Q: What surface does this antibody Fv cover on its target, a C_GCAxxG_C_C family protein from Akkermansiaceae?

Target sequence: MERIEQALATFRQKPLMYNCAQTVCAAFGREDLVESMASCGGGRAPEGTCGALYGAMQVMPEKSAALLAAFVAANGASTCRELKGCNRVPCQECVRRAASILVELGA

Starting antibody: VH: EVQLLESGGGLVRPGGSLRLSCAASEFTGKYVGMVWVRQAPGKGLEWVSAIYSVGDNIYYADSVKSRFTISRDNSKNTLYLQMNSLRAEDTAVYYCARQDLVKNIFIDLWGRGTLVTVSS VL: QSVLTQPPSVSAAPGQKVAVSCSGSSSIMGRHAISWYQQLPGTAPKLLIYDNNKRPSGIPDRFSGSKSGTSATLGITGLQTGDEADYYCGTLLIRTLKTVFGGGTRLTVL

Here is the predicted structure of the unmutated complex.
């Protein structure tokens, strides 16, 4: 739970320092991934994947299938386009959910 | 020990309705799904519907969409399947099942099944 | 038609070994974990293998699973007459959360 609250606090900062992918990676101690995630916000991650979800998948790549399935179950979709469009899931909730699933997986 | 027990099966005419229940000793896990799977006599397993604890997301097989409604009552640990406009091809044993998404995407628990027969 | 394809039957003598195959497209098999279920005559299915090759508690090590390329395999060694059952592979399609099963394989122990 502490990592989830830290991720949300980082994401709420003004001015915004990190995108969703960077926020998740940083909150889980993966500063080594933060630079490479710079291009993964705003629907630019591979296959249009939610940046928060994509960042989480880089934190625990061996659990990517479980992360994806749990995220889709919680939010109804895995892409930014679908999450913001038909499912109306805000970016803060994507970060919260991705971080929460990582904690469930033992990160 | 966690158990699932289905009830509500029986004989019904085409066009009729039945409501299946599945009593669970527990199904409140964060990323747990409750699932209906059916098996027609002499045939294989066919997924019917799923409902997940988070997000209240609900999924249906195309063959039952708009005719069946899955729901749950967390205060009673009970899963439901309302089956309307029943057809002969809906004849099957209906299993309640549990799925845990964070434990690598498998059904880890099955009920004993309840038989639904749709015939004139 | 089937996302996952299994042979309809296999057989072997007691004490021997057998393999049950489950085939799918490279995109399905490359992205999804395969589970295996045993259905003894007149009973509900039971989980044998999950995550391609893991056994839940209570499943003996003579049951094994593997996945390679477009195929997954359930291996059973030291066959017993009590292993005579239908065996299903299954997976969860992770982008749609639809569960799919293979058509099932009837194991006969002769």
């Amino acid at each position: 739970m502490e990592r989830i609250e830290q991720a949300l606090a980082t994401f709420r900062q003004k001015p915004l320092m990190y995108n969703c992918a960077q926020t998740v990676c940083a909150a889980f101690g993966r500063e080594d991934l933060v630079e490479s995630m710079a291009s993964c916000g705003g629907g630019r991650a591979p296959e249009g994947t939610c940046g928060a979800l994509y960042g989480a998948m880089q934190v625990m790549p061996e659990k990517s299938a479980a992360l994806l399935a749990a995220f889709v179950a919680a939010n109804g979709a895995s892409t930014c386009r679908e999450l913001k469009g038909c499912n109306r899931v805000p970016c803060q909730e994507c970060v919260r959910r991705a971080a929460s699933i990582l904690v469930e997986l033992g990160a | 020990e966690v158990q699932l027990l289905e009830s509500g099966g029986g004989l019904v005419r085409p066009g009729g309705s039945l409501r299946l229940s599945c009593a669970a000793s527990e199904f409140t896990g964060k990323y747990v799904g409750m699932v209906w799977v059916r098996q027609a006599p002499g045939k294989g397993l066919e997924w019917v519907s799923a409902i997940y604890s988070v997000g209240d997301n609900i999924y249906y097989a195309d063959s039952v969409k708009s005719r069946f409604t899955i729901s749950r009552d967390n205060s009673k640990n009970t899963l439901y399947l309302q089956m309307n406009s029943l057809r002969a091809e809906d004849t099957a044993v209906y299993y309640c099942a549990r799925q845990d998404l964070v434990k690598n995407i498998f059904i880890d628990l099955w009920g004993r099944g309840t038989l639904v027969t749709v015939s004139s | 038609q089937s996302v996952l394809t299994q042979p309809p039957s296999v057989s072997a003598a007691p004490g021997q070994k057998v393999a049950v195959s489950c085939s799918g497209s490279s995109s399905i098999m490359g992205r999804h974990a395969i589970s295996w279920y045993q259905q003894l005559p007149g009973t509900a299915p039971k989980l044998l293998i999950y995550d391609n090759n893991k056994r839940p508690s209570g499943i003996p090590d003579r049951f094994s699973g593997s996945k390679s390329g477009t195929s997954a395999t359930l291996g059973i060694t030291g066959l017993q007459t009590g292993d005579e059952a239908d065996y299903y592979c299954g997976t969860l399609l992770i982008r749609t959360l639809k569960t799919v099963f293979g058509g099932g394989t009837r194991l006969t122990v002769l």

A: It covers an alanine-rich helical face from Ala65 to Ala74, a neighbouring helix from Arg97 to Leu105, and the loop residues Glu47 and Ser78. Numbering is sequential along each chain, and antibody residues are marked heavy-chain or light-chain. All structures and binding outcomes here are computer predictions, not measurements.

Q: Heavy-chain Asn57 rests on target Ala73 and hydrogen-bonds to its backbone, while heavy-chain Ile105 covers Ala65, Ala66 and Ala69. What do N57S and I105T do?

A: Predicted binding is about unchanged, so the starting design remains the incumbent, the best so far. Serine keeps the hydrogen bond, while threonine only grazes Ala65 and Ala69. Some of this packing seems dispensable.

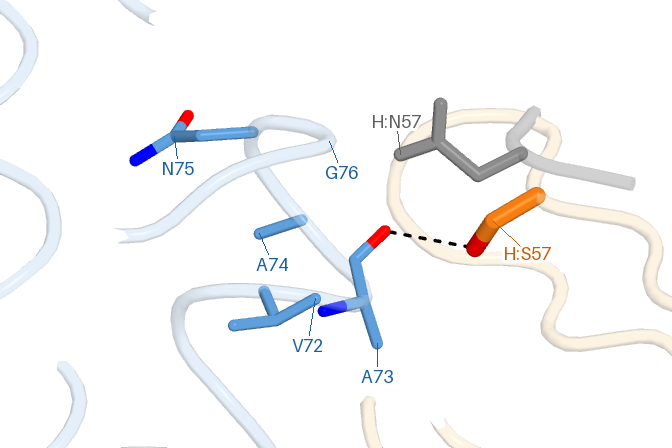
Heavy-chain N57S beside target Val72 to Gly76, with the old side chain gray, the new one orange and target residues blue. In every panel, a dashed line is a polar contact in that particular model; the text counts only contacts that most of the models share.

Q: Heavy-chain Tyr31 lies against target Ala70, Arg97, Ile101 and Glu104, hydrogen-bonding to Arg97. Light-chain Arg95 has a salt bridge to Glu47 and a hydrogen bond to Ser78. What about Y31I with R95L?

A: The pair is predicted to weaken binding. No reliable pose emerges, but neither new side chain can make those polar interactions, so either mutation could be responsible.

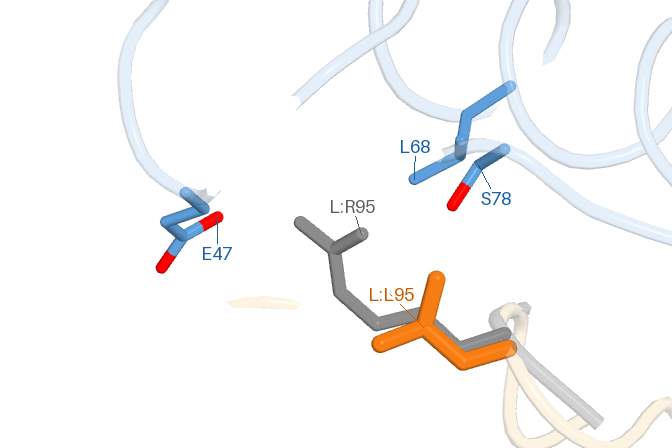
Light-chain R95L, overlaid on the earlier design's pose, with target Glu47, Leu68 and Ser78.

Q: Heavy-chain Val54 touches target Ala73 and Ala74. What if V54K accompanies heavy-chain I105F, at the position over Ala65, Ala66 and Ala69?

A: Predicted binding weakens sharply, and the new contacts are uncertain. A charge and a bulky ring may both fit poorly against these small nonpolar residues.

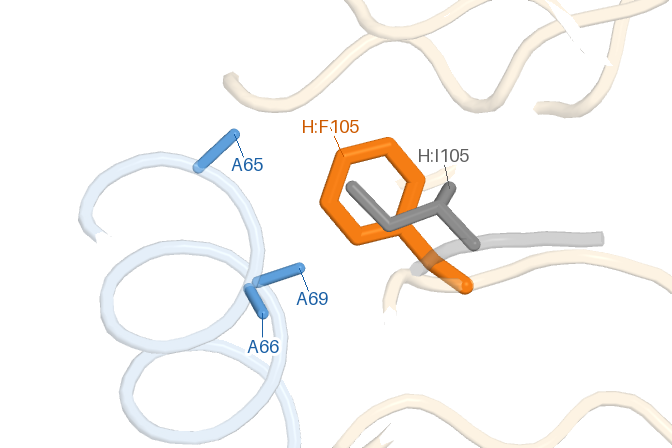
Heavy-chain I105F with target Ala65, Ala66 and Ala69.

Q: And heavy-chain I105G, over the same alanines, with light-chain R31N, whose arginine forms a salt bridge with target Glu47?

A: This variant is predicted to weaken binding. Its pose is unresolved, but glycine removes the packing side chain and asparagine the positive charge, and either loss could matter.

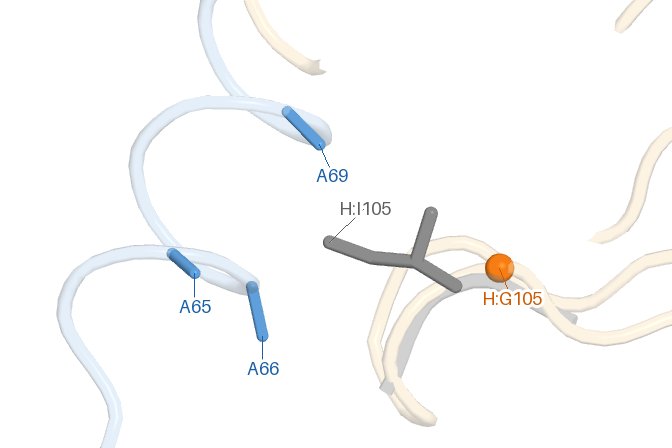
Heavy-chain I105G with target Ala65, Ala66 and Ala69.

Q: What does heavy-chain I105F do alone on that alanine patch?

A: It is predicted to weaken binding, with no dependable pose. The ring may be too large for the space. The drop is smaller than with heavy-chain V54K included, suggesting that the lysine carries its own cost.

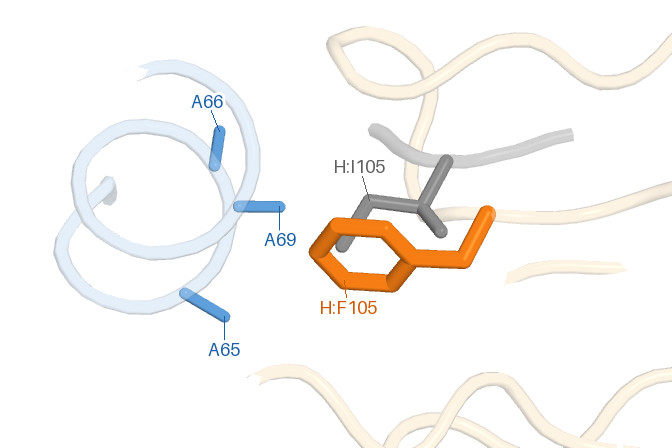
Heavy-chain I105F beside target Ala65, Ala66 and Ala69.

Q: Heavy-chain Tyr52 sits on target Ala73, and heavy-chain Val54 on Ala73 and Ala74. How do Y52D and V54L fare?

A: They are predicted to weaken binding greatly. The geometry is uncertain, though trading an aromatic ring for a charge beside alanine is plausibly costly. Leucine's different shape may also contribute.

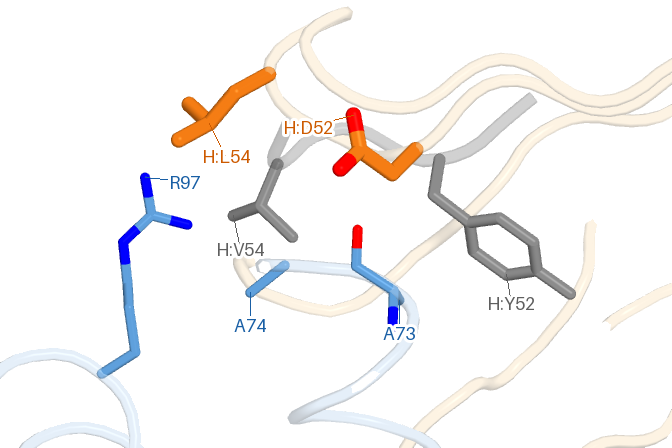
Heavy-chain V54L and Y52D with target Ala73, Ala74 and Arg97.

Q: Suppose heavy-chain Y52M replaces that ring on Ala73, and light-chain R31K replaces the arginine paired with Glu47?

A: Binding is expected to weaken, and no clear pose is available. Methionine is hydrophobic and lysine positive, so the ring's flat shape or arginine's reach and hydrogen bonding may matter.

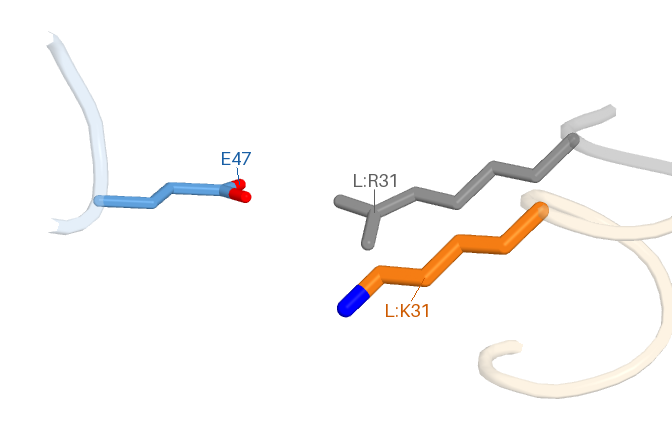
Light-chain R31K with target Glu47.

Q: Heavy-chain Gly55 only brushes target Ala73 and Ala74. What comes of G55S?

A: It is predicted to strengthen binding, and this variant becomes the incumbent. Serine hydrogen-bonds to the backbone of Ala73 and nestles against Ala74. A small polar residue probably suits this spot because alanine offers hydrogen bonds only through its backbone.

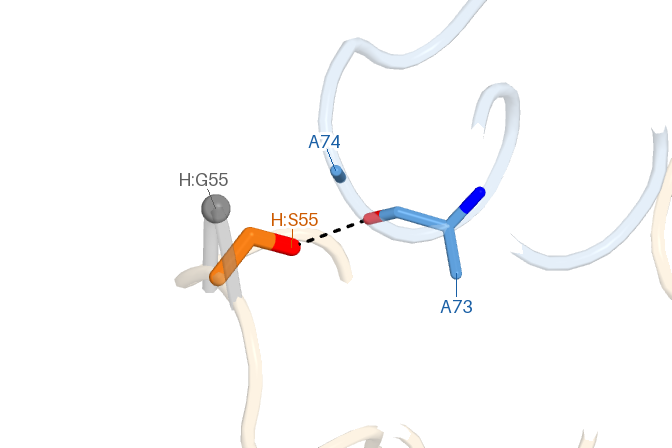
Heavy-chain G55S with target Ala73 and Ala74.

Q: Heavy-chain Leu101 contacts target Ala69 and Ala70, and light-chain Leu97 contacts Ala69, Val72 and Ala73. What about L101W with L97F?

A: Modelled binding becomes much weaker. With no trustworthy pose, crowding is only an inference: both mutations add large rings near Ala69, where the helix may leave little room.

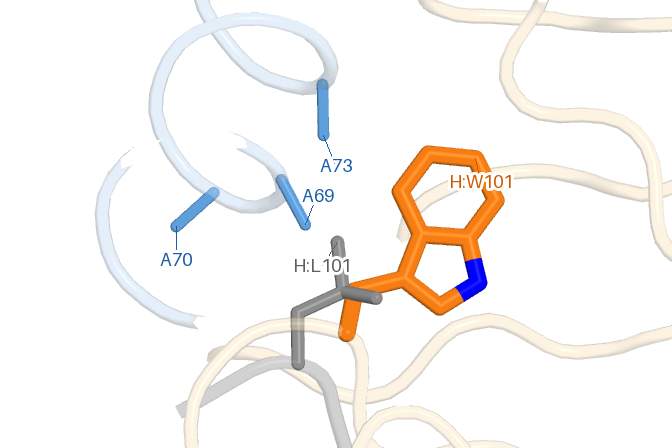
Heavy-chain L101W, overlaid on the earlier design's pose, with target Ala69, Ala70 and Ala73.

Q: What if heavy-chain S55G changes the serine on Ala73 and Ala74, while light-chain R31L changes the partner of Glu47?

A: Together they are predicted to weaken binding, so the serine stays. Glycine merely skims Ala73, and leucine hardly reaches Ala65. Both the backbone hydrogen bond and the salt bridge disappear, and each loss may contribute.

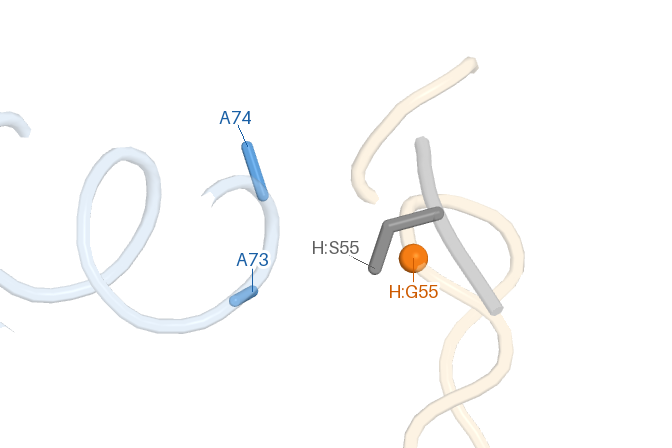
Heavy-chain S55G with target Ala73 and Ala74.

Q: Light-chain His32 has no lasting target contact, and light-chain Ile94 lies on Ala65, Leu68 and Ala69. What do H32F and I94Q do?

A: Predicted binding strengthens, and both mutations enter the incumbent. Glutamine covers the same residues as isoleucine, and phenylalanine makes no consistent contact, so the contacts do not explain the gain.

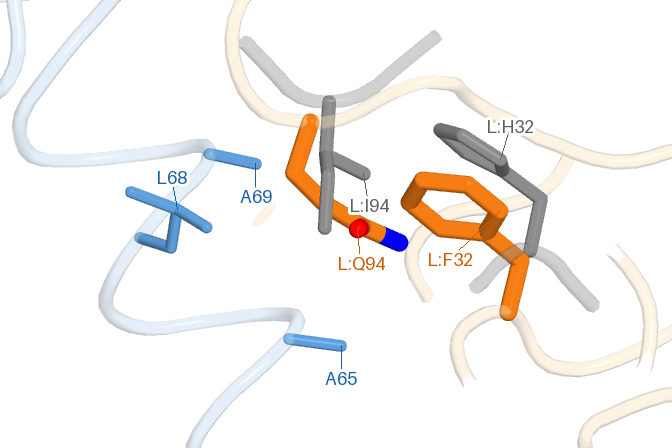
Light-chain I94Q and H32F with target Ala65, Leu68 and Ala69.

Q: Heavy-chain Asn57 bonds to the backbone of target Ala73, and heavy-chain Val102 touches Leu105. How about N57R with V102L?

A: This variant is predicted to strengthen binding and takes over as incumbent. Arginine hydrogen-bonds to the backbone of Asn75 and lies along Asn75 and Gly76, while leucine reaches Glu104 as well as Leu105. Longer side chains seem useful at these edges, though neither mutation can be credited alone.

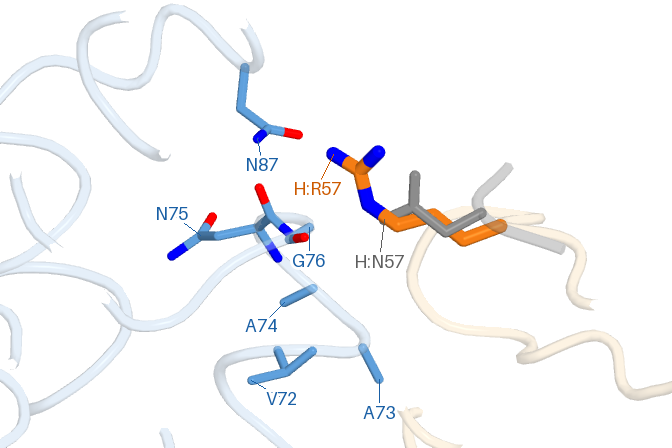
Heavy-chain N57R with target Val72 to Gly76 and Asn87.

Q: Neither light-chain Ala33 nor light-chain Lys98 consistently touches the target. What happens with A33G and K98R?

A: The prediction is stronger binding, and both are carried forward. Neither new residue makes steady contact, but others shift. Light-chain Phe32 now meets target Leu68 and Ala69, light-chain Gln94 leaves Ala65, Leu68 and Ala69, and heavy-chain Arg57 gains a hydrogen bond to the backbone of Ala74. The effect may be indirect, through the loops settling differently.

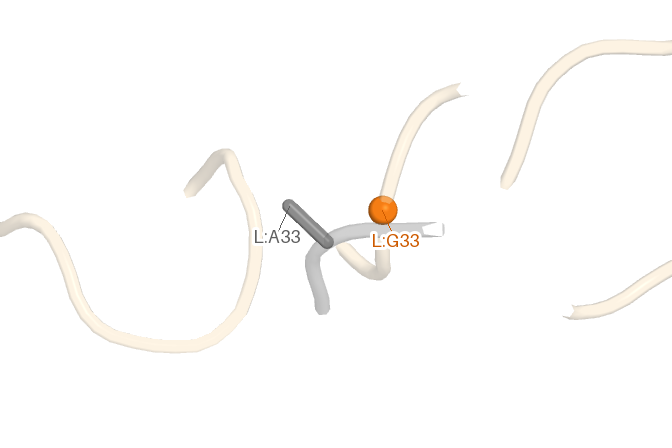
Light-chain A33G, with no target residue near enough to be drawn.

Q: Heavy-chain Val32 and light-chain Leu93 also lack stable target contacts. What about V32T and L93D?

A: Computed binding stays about level, and the incumbent stands. Neither replacement engages the target. Heavy-chain Arg57 loses its bond to Ala74, which suggests that this bond is not decisive.

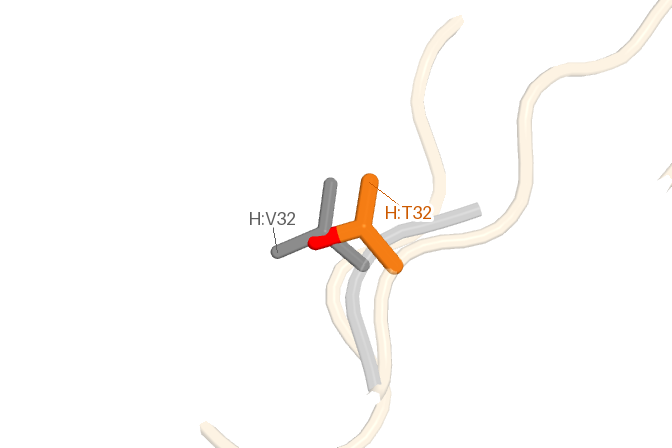
Heavy-chain V32T, with no target residue near enough to be drawn.

Q: Heavy-chain Val54 rests on target Ala73 and Ala74, and light-chain Leu97 on Ala69, Val72 and Ala73. How do V54I and L97F fare?

A: They leave predicted binding much the same and are not kept. Isoleucine adds contact with target Arg97, as does heavy-chain Tyr31, and phenylalanine keeps leucine's partners. Hydrogen bonds from heavy-chain Arg57 to Ala74 and light-chain Gln94 to Ser78 are lost, perhaps offsetting that packing. Tolerance of L97F points toward heavy-chain L101W as the earlier problem, although the surrounding sequence now differs.

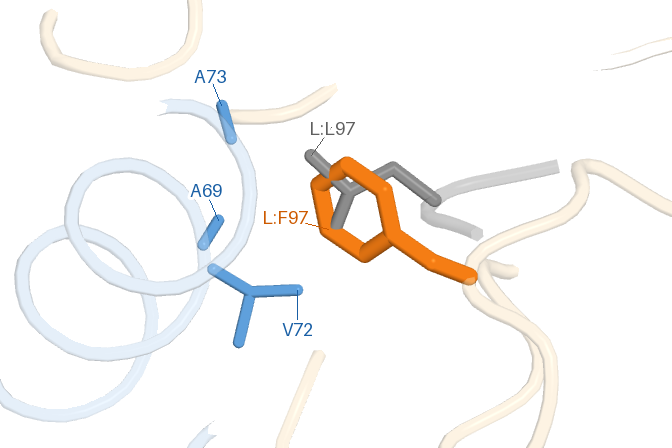
Light-chain L97F with target Ala69, Val72 and Ala73.

Q: And heavy-chain V32T, at a position without steady contact, with heavy-chain I105V, whose isoleucine now touches target Ala65 and Ala66?

A: No clear change in binding is predicted, so the incumbent holds. Valine touches both alanines, so a slightly smaller branched side chain appears sufficient.

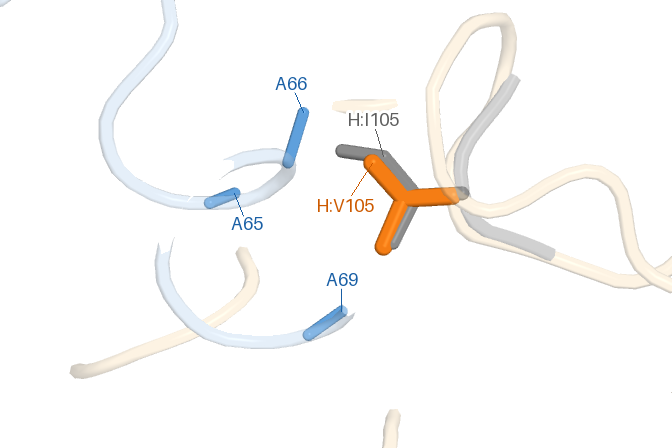
Heavy-chain I105V with target Ala65, Ala66 and Ala69.

Q: Which design is best overall?

A: It carries heavy-chain G55S, N57R and V102L with light-chain H32F, A33G, I94Q and K98R. It is predicted to bind far more strongly than the starting antibody, and its interface is confidently modelled.

Final sequence: VH: EVQLLESGGGLVRPGGSLRLSCAASEFTGKYVGMVWVRQAPGKGLEWVSAIYSVSDRIYYADSVKSRFTISRDNSKNTLYLQMNSLRAEDTAVYYCARQDLLKNIFIDLWGRGTLVTVSS VL: QSVLTQPPSVSAAPGQKVAVSCSGSSSIMGRFGISWYQQLPGTAPKLLIYDNNKRPSGIPDRFSGSKSGTSATLGITGLQTGDEADYYCGTLLQRTLRTVFGGGTRLTVL

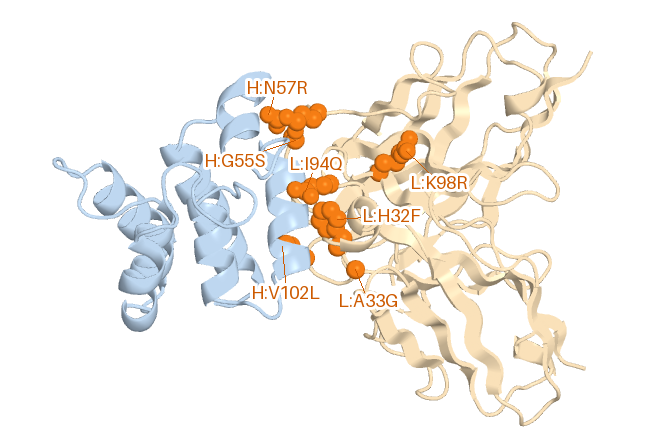
The whole final complex, with the target pale blue, the antibody pale orange and side chains that differ from the start as orange spheres.

Q: What does this target want from a binder?

A: The predictions favor moderately sized nonpolar side chains over its alanine-rich helix: isoleucine or valine at heavy-chain 54 and 105, and leucine at heavy-chain 101 and light-chain 97, where phenylalanine is also tolerated. Rings fit at particular sites, with heavy-chain Tyr52 on Ala73, heavy-chain Tyr31 spanning the helices, and light-chain Phe32 on Leu68 and Ala69.

Around that core, they favor a small serine at heavy-chain 55 beside Ala74 and, as a pair, heavy-chain Arg57 reaching the backbone of Ala74 and Asn75 and heavy-chain Leu102 against Glu104 and Leu105. Polar partners complete the final model: light-chain Arg31 pairs with Glu47, light-chain Arg95 now with Glu82, light-chain Gln94 with Ser78, and heavy-chain Lys30 with Glu104.

The predictions disfavor phenylalanine at heavy-chain 105. Less certainly, because these mutations come in pairs, they argue against glycine there, tryptophan at heavy-chain 101, charges at heavy-chain 52 or 54, and replacing the contacting heavy-chain tyrosines or light-chain arginines.